Biochemist: The target is a UspA domain-containing protein: MIRMLIPVLDHSGAVEAARYAAFMFLERGVTEVELLEVLEPVGEGRAAAFHSRSSLVRHEKQAMLKALIDARTILEEAGVPYRWKRVFGHRTKAVADYAATTRPDVMVIDASHMGFFRRLAVLASLARRTVTPVTMVH

The starting nanobody, numbered sequentially along its chain, is: QVQLVESGGGLVQPGGSLRLSCAASGFTIEDSMMTWVRQAPGKGPEWIAVIVGGYTMTRTDSTKGRFTISRDNAKNTLYLQMTSLKPEDTALYYCAIGQARPRGLKYRGPGTQVTVSS

Here is the predicted structure of the unmutated complex.
Amino acid sequence: MIRMLIPVLDHSGAVEAARYAAFMFLERGVTEVELLEVLEPVGEGRAAAFHSRSSLVRHEKQAMLKALIDARTILEEAGVPYRWKRVFGHRTKAVADYAATTRPDVMVIDASHMGFFRRLAVLASLARRTVTPVTMVH
Amino acid sequence: QVQLVESGGGLVQPGGSLRLSCAASGFTIEDSMMTWVRQAPGKGPEWIAVIVGGYTMTRTDSTKGRFTISRDNAKNTLYLQMTSLKPEDTALYYCAIGQARPRGLKYRGPGTQVTVSS
């Protein structure tokens, strides 16, 4: 039994990981997938900046939902057993904490829309915080 | 309305080559897992090749590297390049969204017949 964790870190980040998971499932390299939606708590009452930020937060949530739905569609087309979970916290820390608790065999990050430096930062952050092997797809 | 239409089949001699096409409409093939499946008389369906995103896989035990799946996203068309054809490749070939069996194969085309014979 090989369990794969796919964190949905931003609105663009889940589809390539789901495609990889579908491929690995056909290769018998994974038996089930868990999609992890990570939501950062919204800070309270931080003035006019919060009002402008509320618009951006709403847009980000809509894009995140689309990314999650698109990833689920790919998994369903491939017949991959999967579950969906939501956690709150700082993205890389929340992912690492979840992995430490649930002990997936591998974690796959969709990096297809990340710039070079962001890929390095995310990878370094996760590698420092979890022993779970991390694969980045792009 | 989702529609898949295969073409390019026919009668070919052993050792010959064919390229099958699957024209898709009503959805974008780049966004889906696409599969070639064949069904010989008296046998169940056999998946041949899969493309999902940038990943491809072919069934090496039955095709032994003779078949290649590809797609042209601009034409919304899936392809199967077949070479070194053998009589045992004789079958109805069709494209589909998702896996052939048991739950994923909701949309498939009517298929194109490939017959390999002297």

Structural biologist: All structures and all effects on binding here are computed, not measured.

Biochemist: Does the nanobody's I97K variant improve binding?

Structural biologist: No, it is a predicted regression. I97, in CDR3, rests against the target's E77. Lysine might seem a natural partner for glutamate, but the variant has no reliable placement, suggesting that isoleucine's packing matters more than an opposite charge.

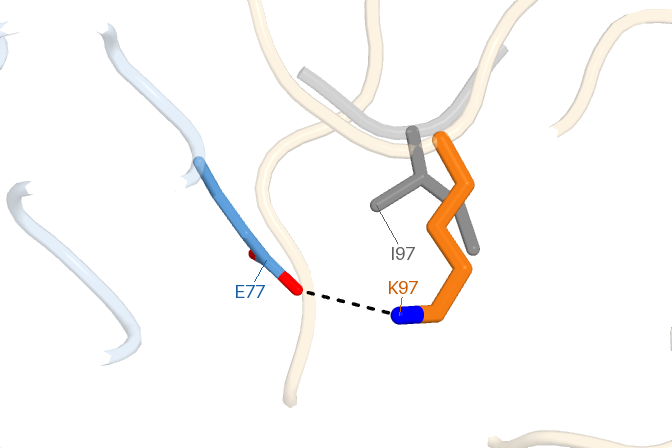
I97K beside target E77, with the old side chain gray, the new one orange and target residues blue. Dashes in these pictures mark polar contacts in a single prediction; some don't hold up in repeat predictions, and the text doesn't count them.

Biochemist: Would Y55W bind any differently from the starting design?

Structural biologist: Yes, more weakly, by prediction. Y55, in CDR2, lies against the target's helical residues R19, Y20 and F23. Tryptophan is also aromatic, but no convincing complex emerges. It may be too large, or the hydroxyl may be missed.

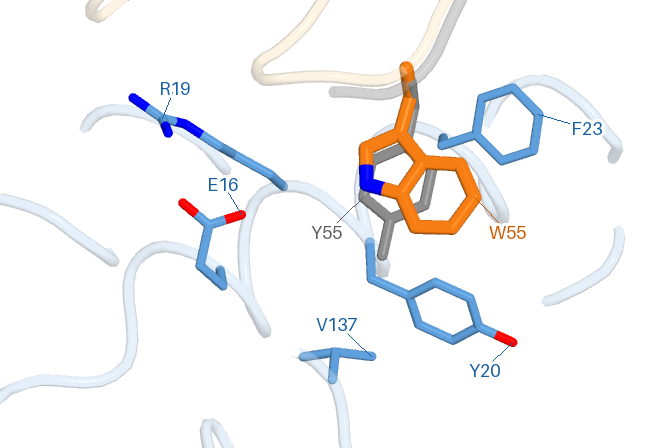
Y55W with target R19, Y20 and F23.

Biochemist: Tighter or looser binding after G53E?

Structural biologist: Looser, as modelled. G53, in CDR2, only grazes the target's R19. Glutamate could in principle pair with that arginine, but the binding geometry becomes uncertain. Perhaps the loop needs glycine's small size or flexibility.

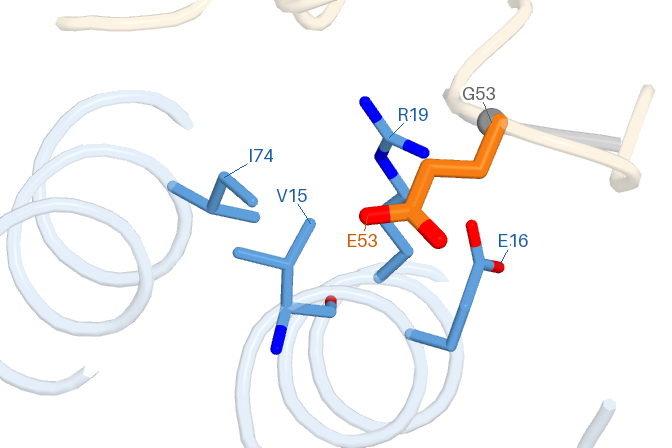
G53E overlaid on the earlier pose, near target E16, R19 and I74.

Biochemist: Does V52A+Q99L leave binding intact?

Structural biologist: No, it impairs predicted binding. V52, in CDR2, contacts target R19 and A22, while Q99, in CDR3, meets target A78 and shares a backbone hydrogen bond with E77. The variant cannot be placed reliably, and this pair alone cannot tell us which mutation is responsible.

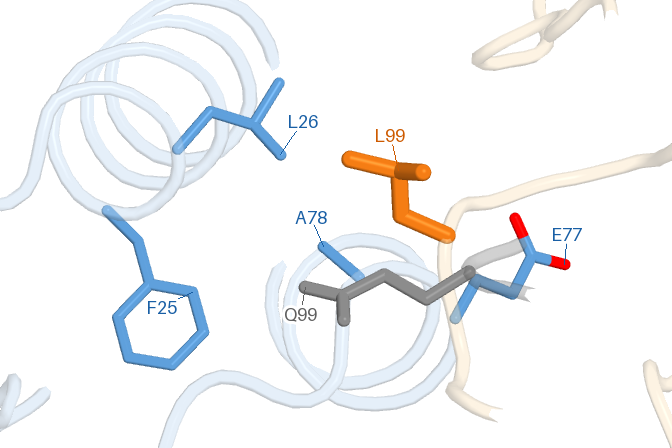
Q99L from the double variant, with target L26, E77 and A78.

Biochemist: Would G98R outcompete the starting design for the target?

Structural biologist: No, it would be expected to lose. G98, in CDR3, brushes target E77. Arginine yields no dependable complex, possibly because its long side chain crowds the neighbouring contacts.

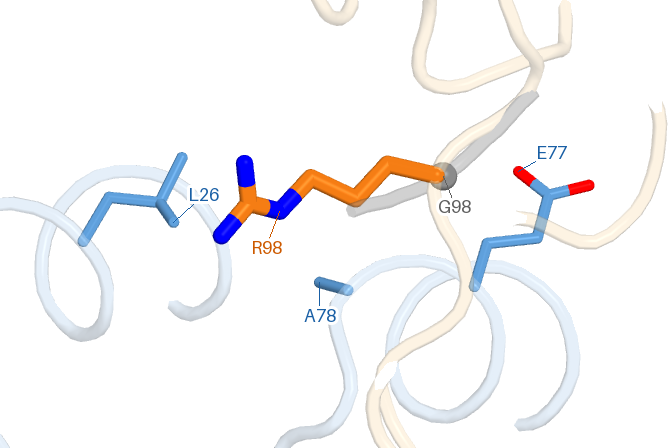
G98R overlaid on the earlier pose, with target L26, E77 and A78.

Biochemist: Is Y55K a better binder, a worse one, or equivalent?

Structural biologist: Worse in the prediction, with no settled orientation. A flexible, positive lysine probably cannot replace the tyrosine ring against target Y20 and F23, and target R19 may repel it.

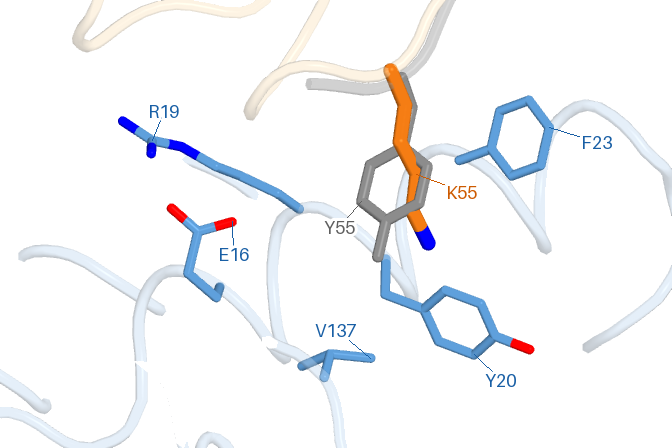
Y55K overlaid on the earlier pose, with target R19, Y20 and F23.

Biochemist: Does G104L represent an improvement?

Structural biologist: No, predicted binding is neither better nor worse. Neither residue at this CDR3 position keeps steady contact with the target. Elsewhere, the salt bridge between binder D31 and target R19 disappears, hinting that it is dispensable. The starting design remains the current lead.

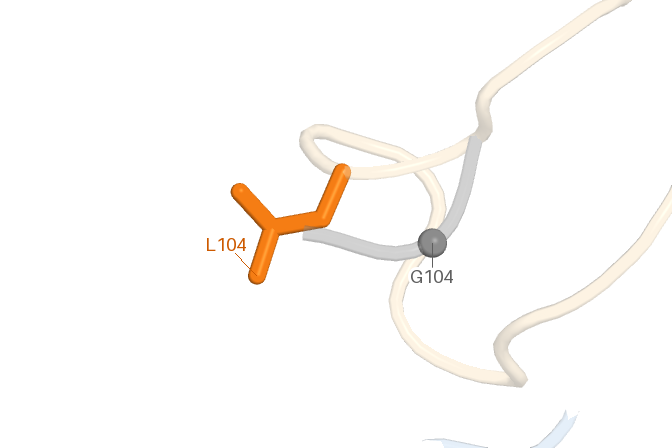
G104L with the old binder laid onto the new pose and no target residue close enough to show.

Biochemist: Would Q99L alone bind any differently from the current lead?

Structural biologist: Yes, far more strongly by prediction, and it becomes the current lead. Leucine keeps the backbone hydrogen bond with target E77 and leans on target L26 instead of A78, plausibly a better hydrophobic match. Binder A100 gains a backbone bond to E77, and binder M57 reaches target F23, although binder M33 and V52 lose target L26 and A22, respectively. This points to V52A as the liability in the earlier pair, perhaps because alanine fills too little space.

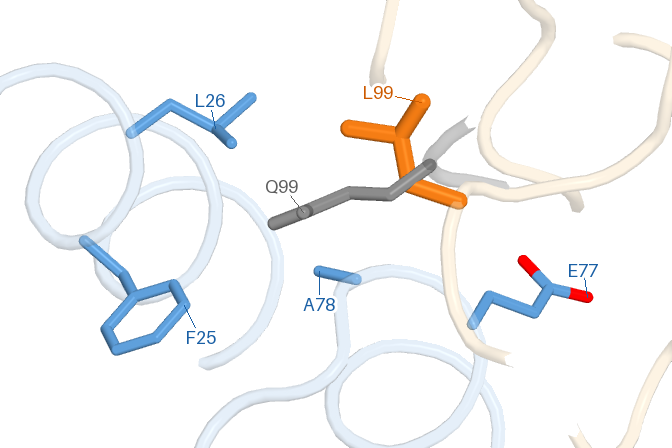
Q99L with target F25, L26, E77 and A78.

Biochemist: With L99 in place, is binding tighter or looser after I97N?

Structural biologist: Far looser, as computed. Isoleucine lies against target E77, whereas asparagine leaves the complex unresolved. Both polar replacements fare poorly, so this position probably needs hydrophobic bulk, either for contact or to support CDR3.

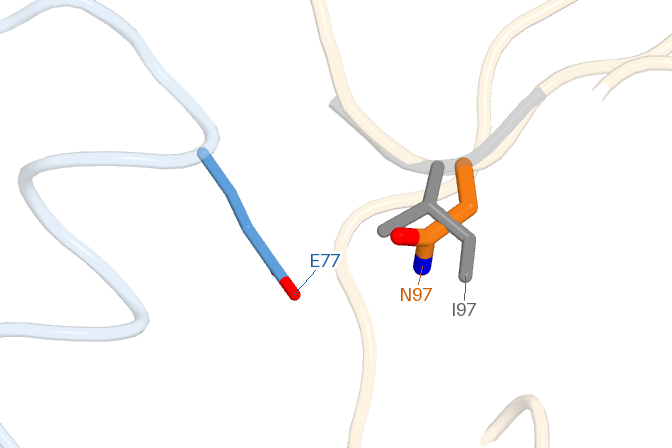
I97N beside target E77.

Biochemist: Does M33D leave binding intact?

Structural biologist: No, it severely impairs predicted binding. M33, in CDR1, nestles against target E77 and A78, and its backbone hydrogen-bonds to E77. Aspartate gives no trustworthy arrangement, plausibly because it removes nonpolar surface and puts a negative charge beside that glutamate.

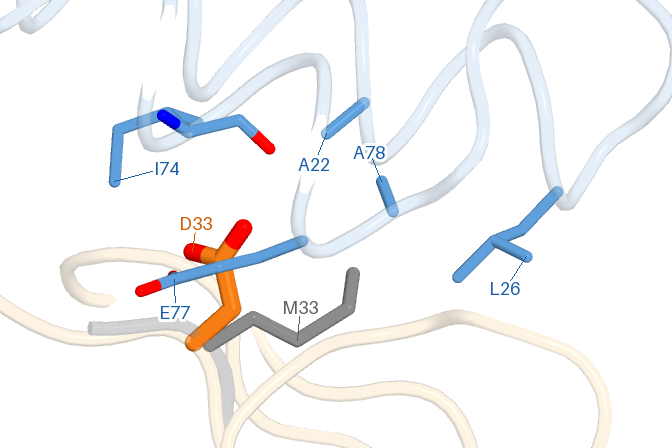
M33D overlaid on the earlier pose, with target L26, E77 and A78.

Biochemist: Would E30I+Y55H outcompete the current lead?

Structural biologist: No, it is expected to lose badly. E30, in CDR1, bonds to target R19 through its backbone, which isoleucine could in principle preserve. Histidine offers less surface than tyrosine to target R19, Y20 and F23. With no reliable structure and two mutations together, though, neither can be singled out.

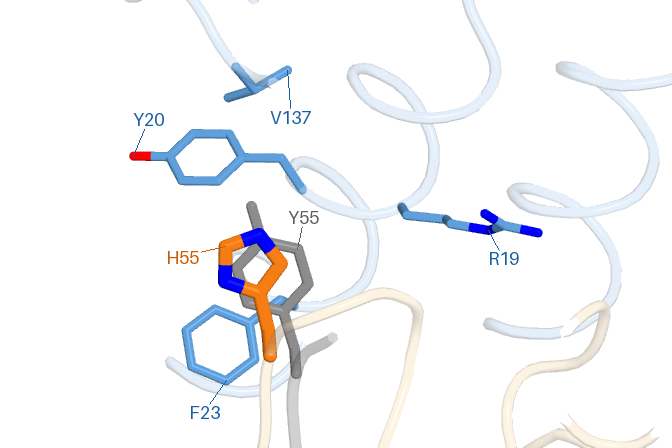
Y55H from the double variant, with target R19, Y20 and F23.

Biochemist: How does S32G+R103K rate: better, worse, or equivalent?

Structural biologist: A worse binder, as modelled. S32, in CDR1, hydrogen-bonds to target E77, which glycine hardly reaches. R103, in CDR3, skims target T73, E76 and E77, while lysine makes no lasting contact. Binder M33 regains target L26, but that does not compensate. The lost hydrogen bond is a plausible cause, though either mutation could contribute.

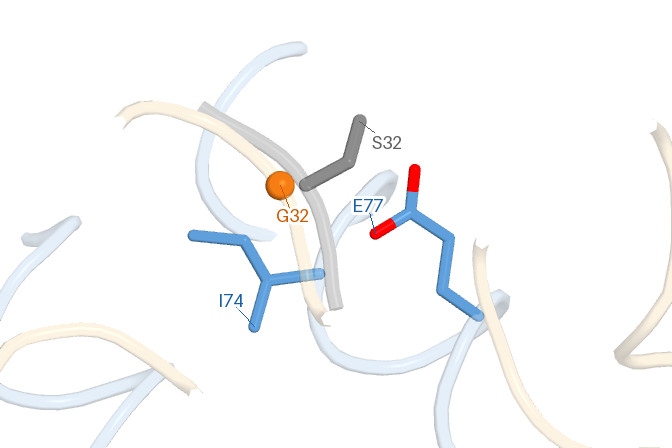
S32G from the double variant, with target I74 and E77.

Biochemist: Does V52E improve binding?

Structural biologist: No, it is a large predicted regression. Valine sits against target R19, and glutamate produces no credible complex despite its complementary charge. The site seems to call for nonpolar packing, and burying a carboxylate there may be costly.

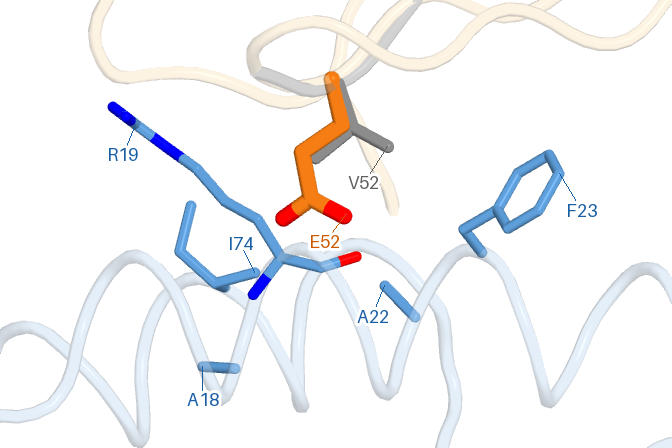
V52E overlaid on the earlier pose, with target R19, A22 and I74.

Biochemist: Would S32Y bind any differently from the current lead?

Structural biologist: Yes, far more weakly, the prediction says. Serine hydrogen-bonds to target E77, but with tyrosine the nanobody finds no clear seat. Tyrosine's hydroxyl lies much farther from the backbone, perhaps too far to make the same bond.

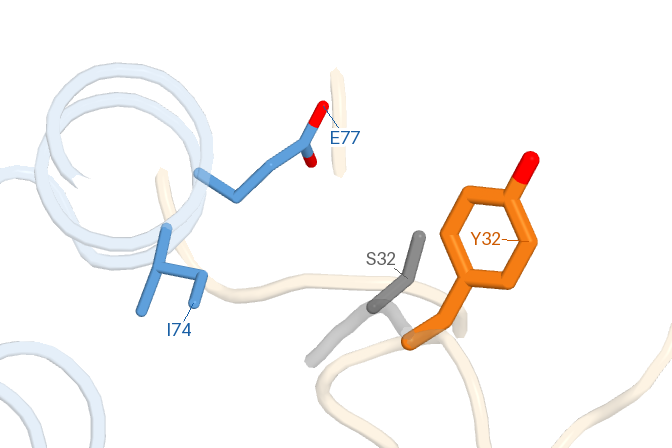
S32Y with target I74 and E77.

Biochemist: Tighter or looser after L99F?

Structural biologist: Much looser, by prediction. L99 combines contact with target L26 and a backbone bond to target E77, and phenylalanine leaves the docking uncertain. Hydrophobicity alone appears insufficient, since a broad, rigid ring may not fit where branched leucine does.

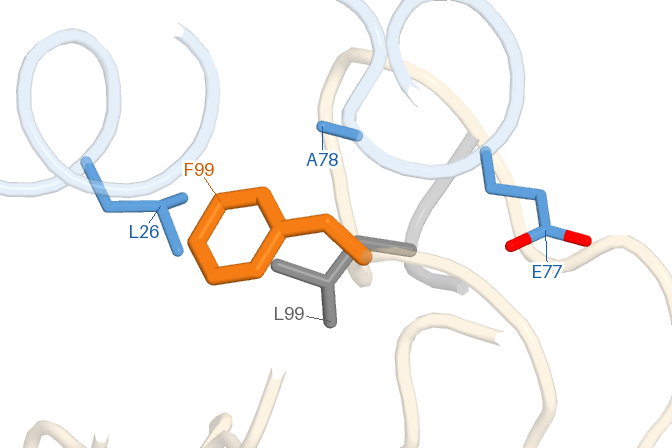
L99F with target L26, E77 and A78.

Biochemist: Does S32H leave binding intact?

Structural biologist: Yes, and it greatly improves predicted binding. Histidine hydrogen-bonds to target E77 as serine does and also presses against it, while binder V52 gains contact with target I74. The compact polar ring seems to add packing without sacrificing the bond. S32H joins Q99L in the current lead.

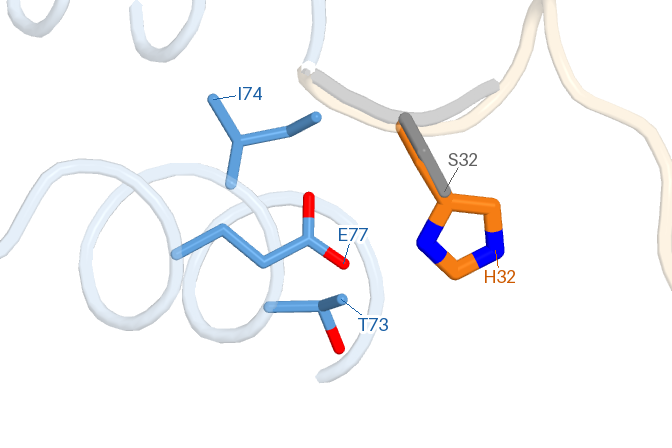
S32H with target T73, I74 and E77.

Biochemist: Would M33L+M57L outcompete that design?

Structural biologist: Yes, the predictions suggest it would, and both mutations are carried forward. L33 retains the backbone bond to target E77 and the packing against E77 and A78. L57, in CDR2, keeps target L26 and E27 but gives up F23, and binder L99 adds target A78. Leucine is less flexible than methionine and may cost less to hold in place, but the contacts hardly explain the gain, and neither mutation can take sole credit.

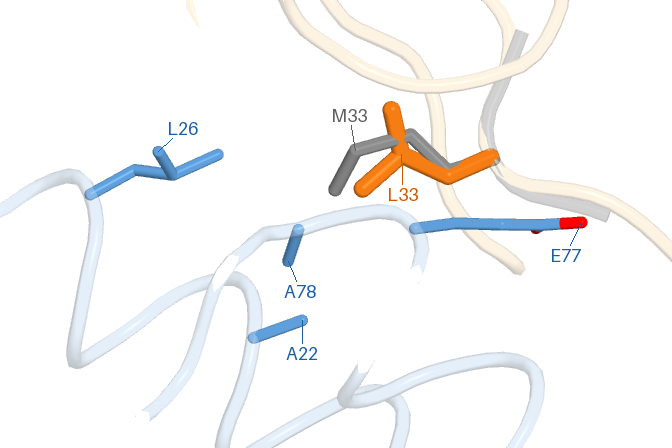
M33L from the double variant, with target A22, L26, E77 and A78.

Biochemist: Is H32Y better, worse, or equivalent?

Structural biologist: A far worse binder, as computed. Tyrosine only grazes target E77, losing histidine's hydrogen bond and packing. Binder E30 also loses its backbone bond to target R19, and binder V52 and L99 part from target I74 and A78, respectively. The larger ring probably pries the surrounding interface apart.

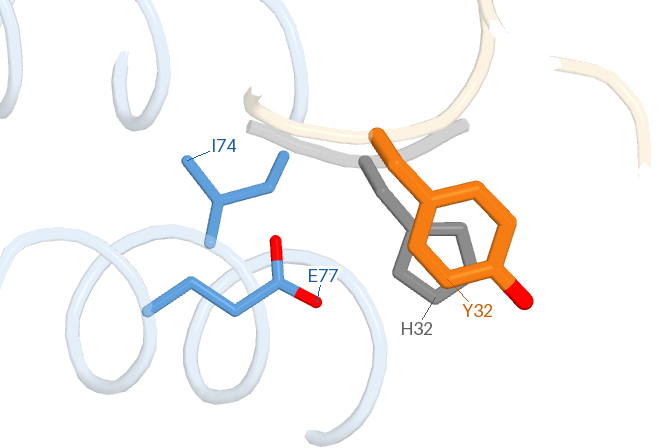
H32Y with target I74 and E77.

Biochemist: Which design comes out best overall?

Structural biologist: The one carrying S32H+M33L+M57L+Q99L, which has a confidently modelled interface and is predicted to bind far better than the start: QVQLVESGGGLVQPGGSLRLSCAASGFTIEDHLMTWVRQAPGKGPEWIAVIVGGYTLTRTDSTKGRFTISRDNAKNTLYLQMTSLKPEDTALYYCAIGLARPRGLKYRGPGTQVTVSS

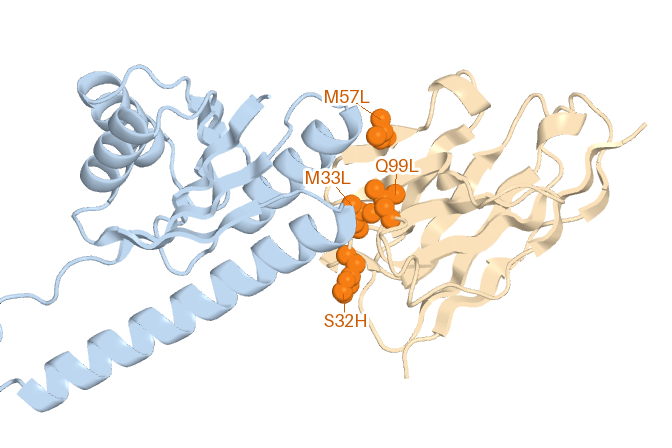
The final complex, with the target pale blue, the binder pale orange and side chains that differ from the start as orange spheres.

Biochemist: So what does this target want from a binder?

Structural biologist: The predictions favor a close fit against two helical patches. On the target's R19 to E27 stretch, the binder's V52 and Y55 lie against R19, with V52 also reaching target I74 and Y55 covering target Y20 and F23. Binder V50, L57 and L99 gather around target L26, and the backbone of binder E30 bonds to R19. On the other patch, target E77 hydrogen-bonds with binder H32 and the backbones of L33 and L99, while binder R101 rests against target E76 and E77.

In the binder, the favored side chains are a compact hydrogen-bonding ring at 32, leucine at 99, leucines together at 33 and 57, valine at 52 and tyrosine at 55. Isoleucine at 97 and the glycines at 53 and 98 are best kept. The predictions disfavor larger rings at 32, 55 and 99, an acidic residue at 33, and charges added at 52, 53, 97 or 98, even with an opposite charge nearby on the target.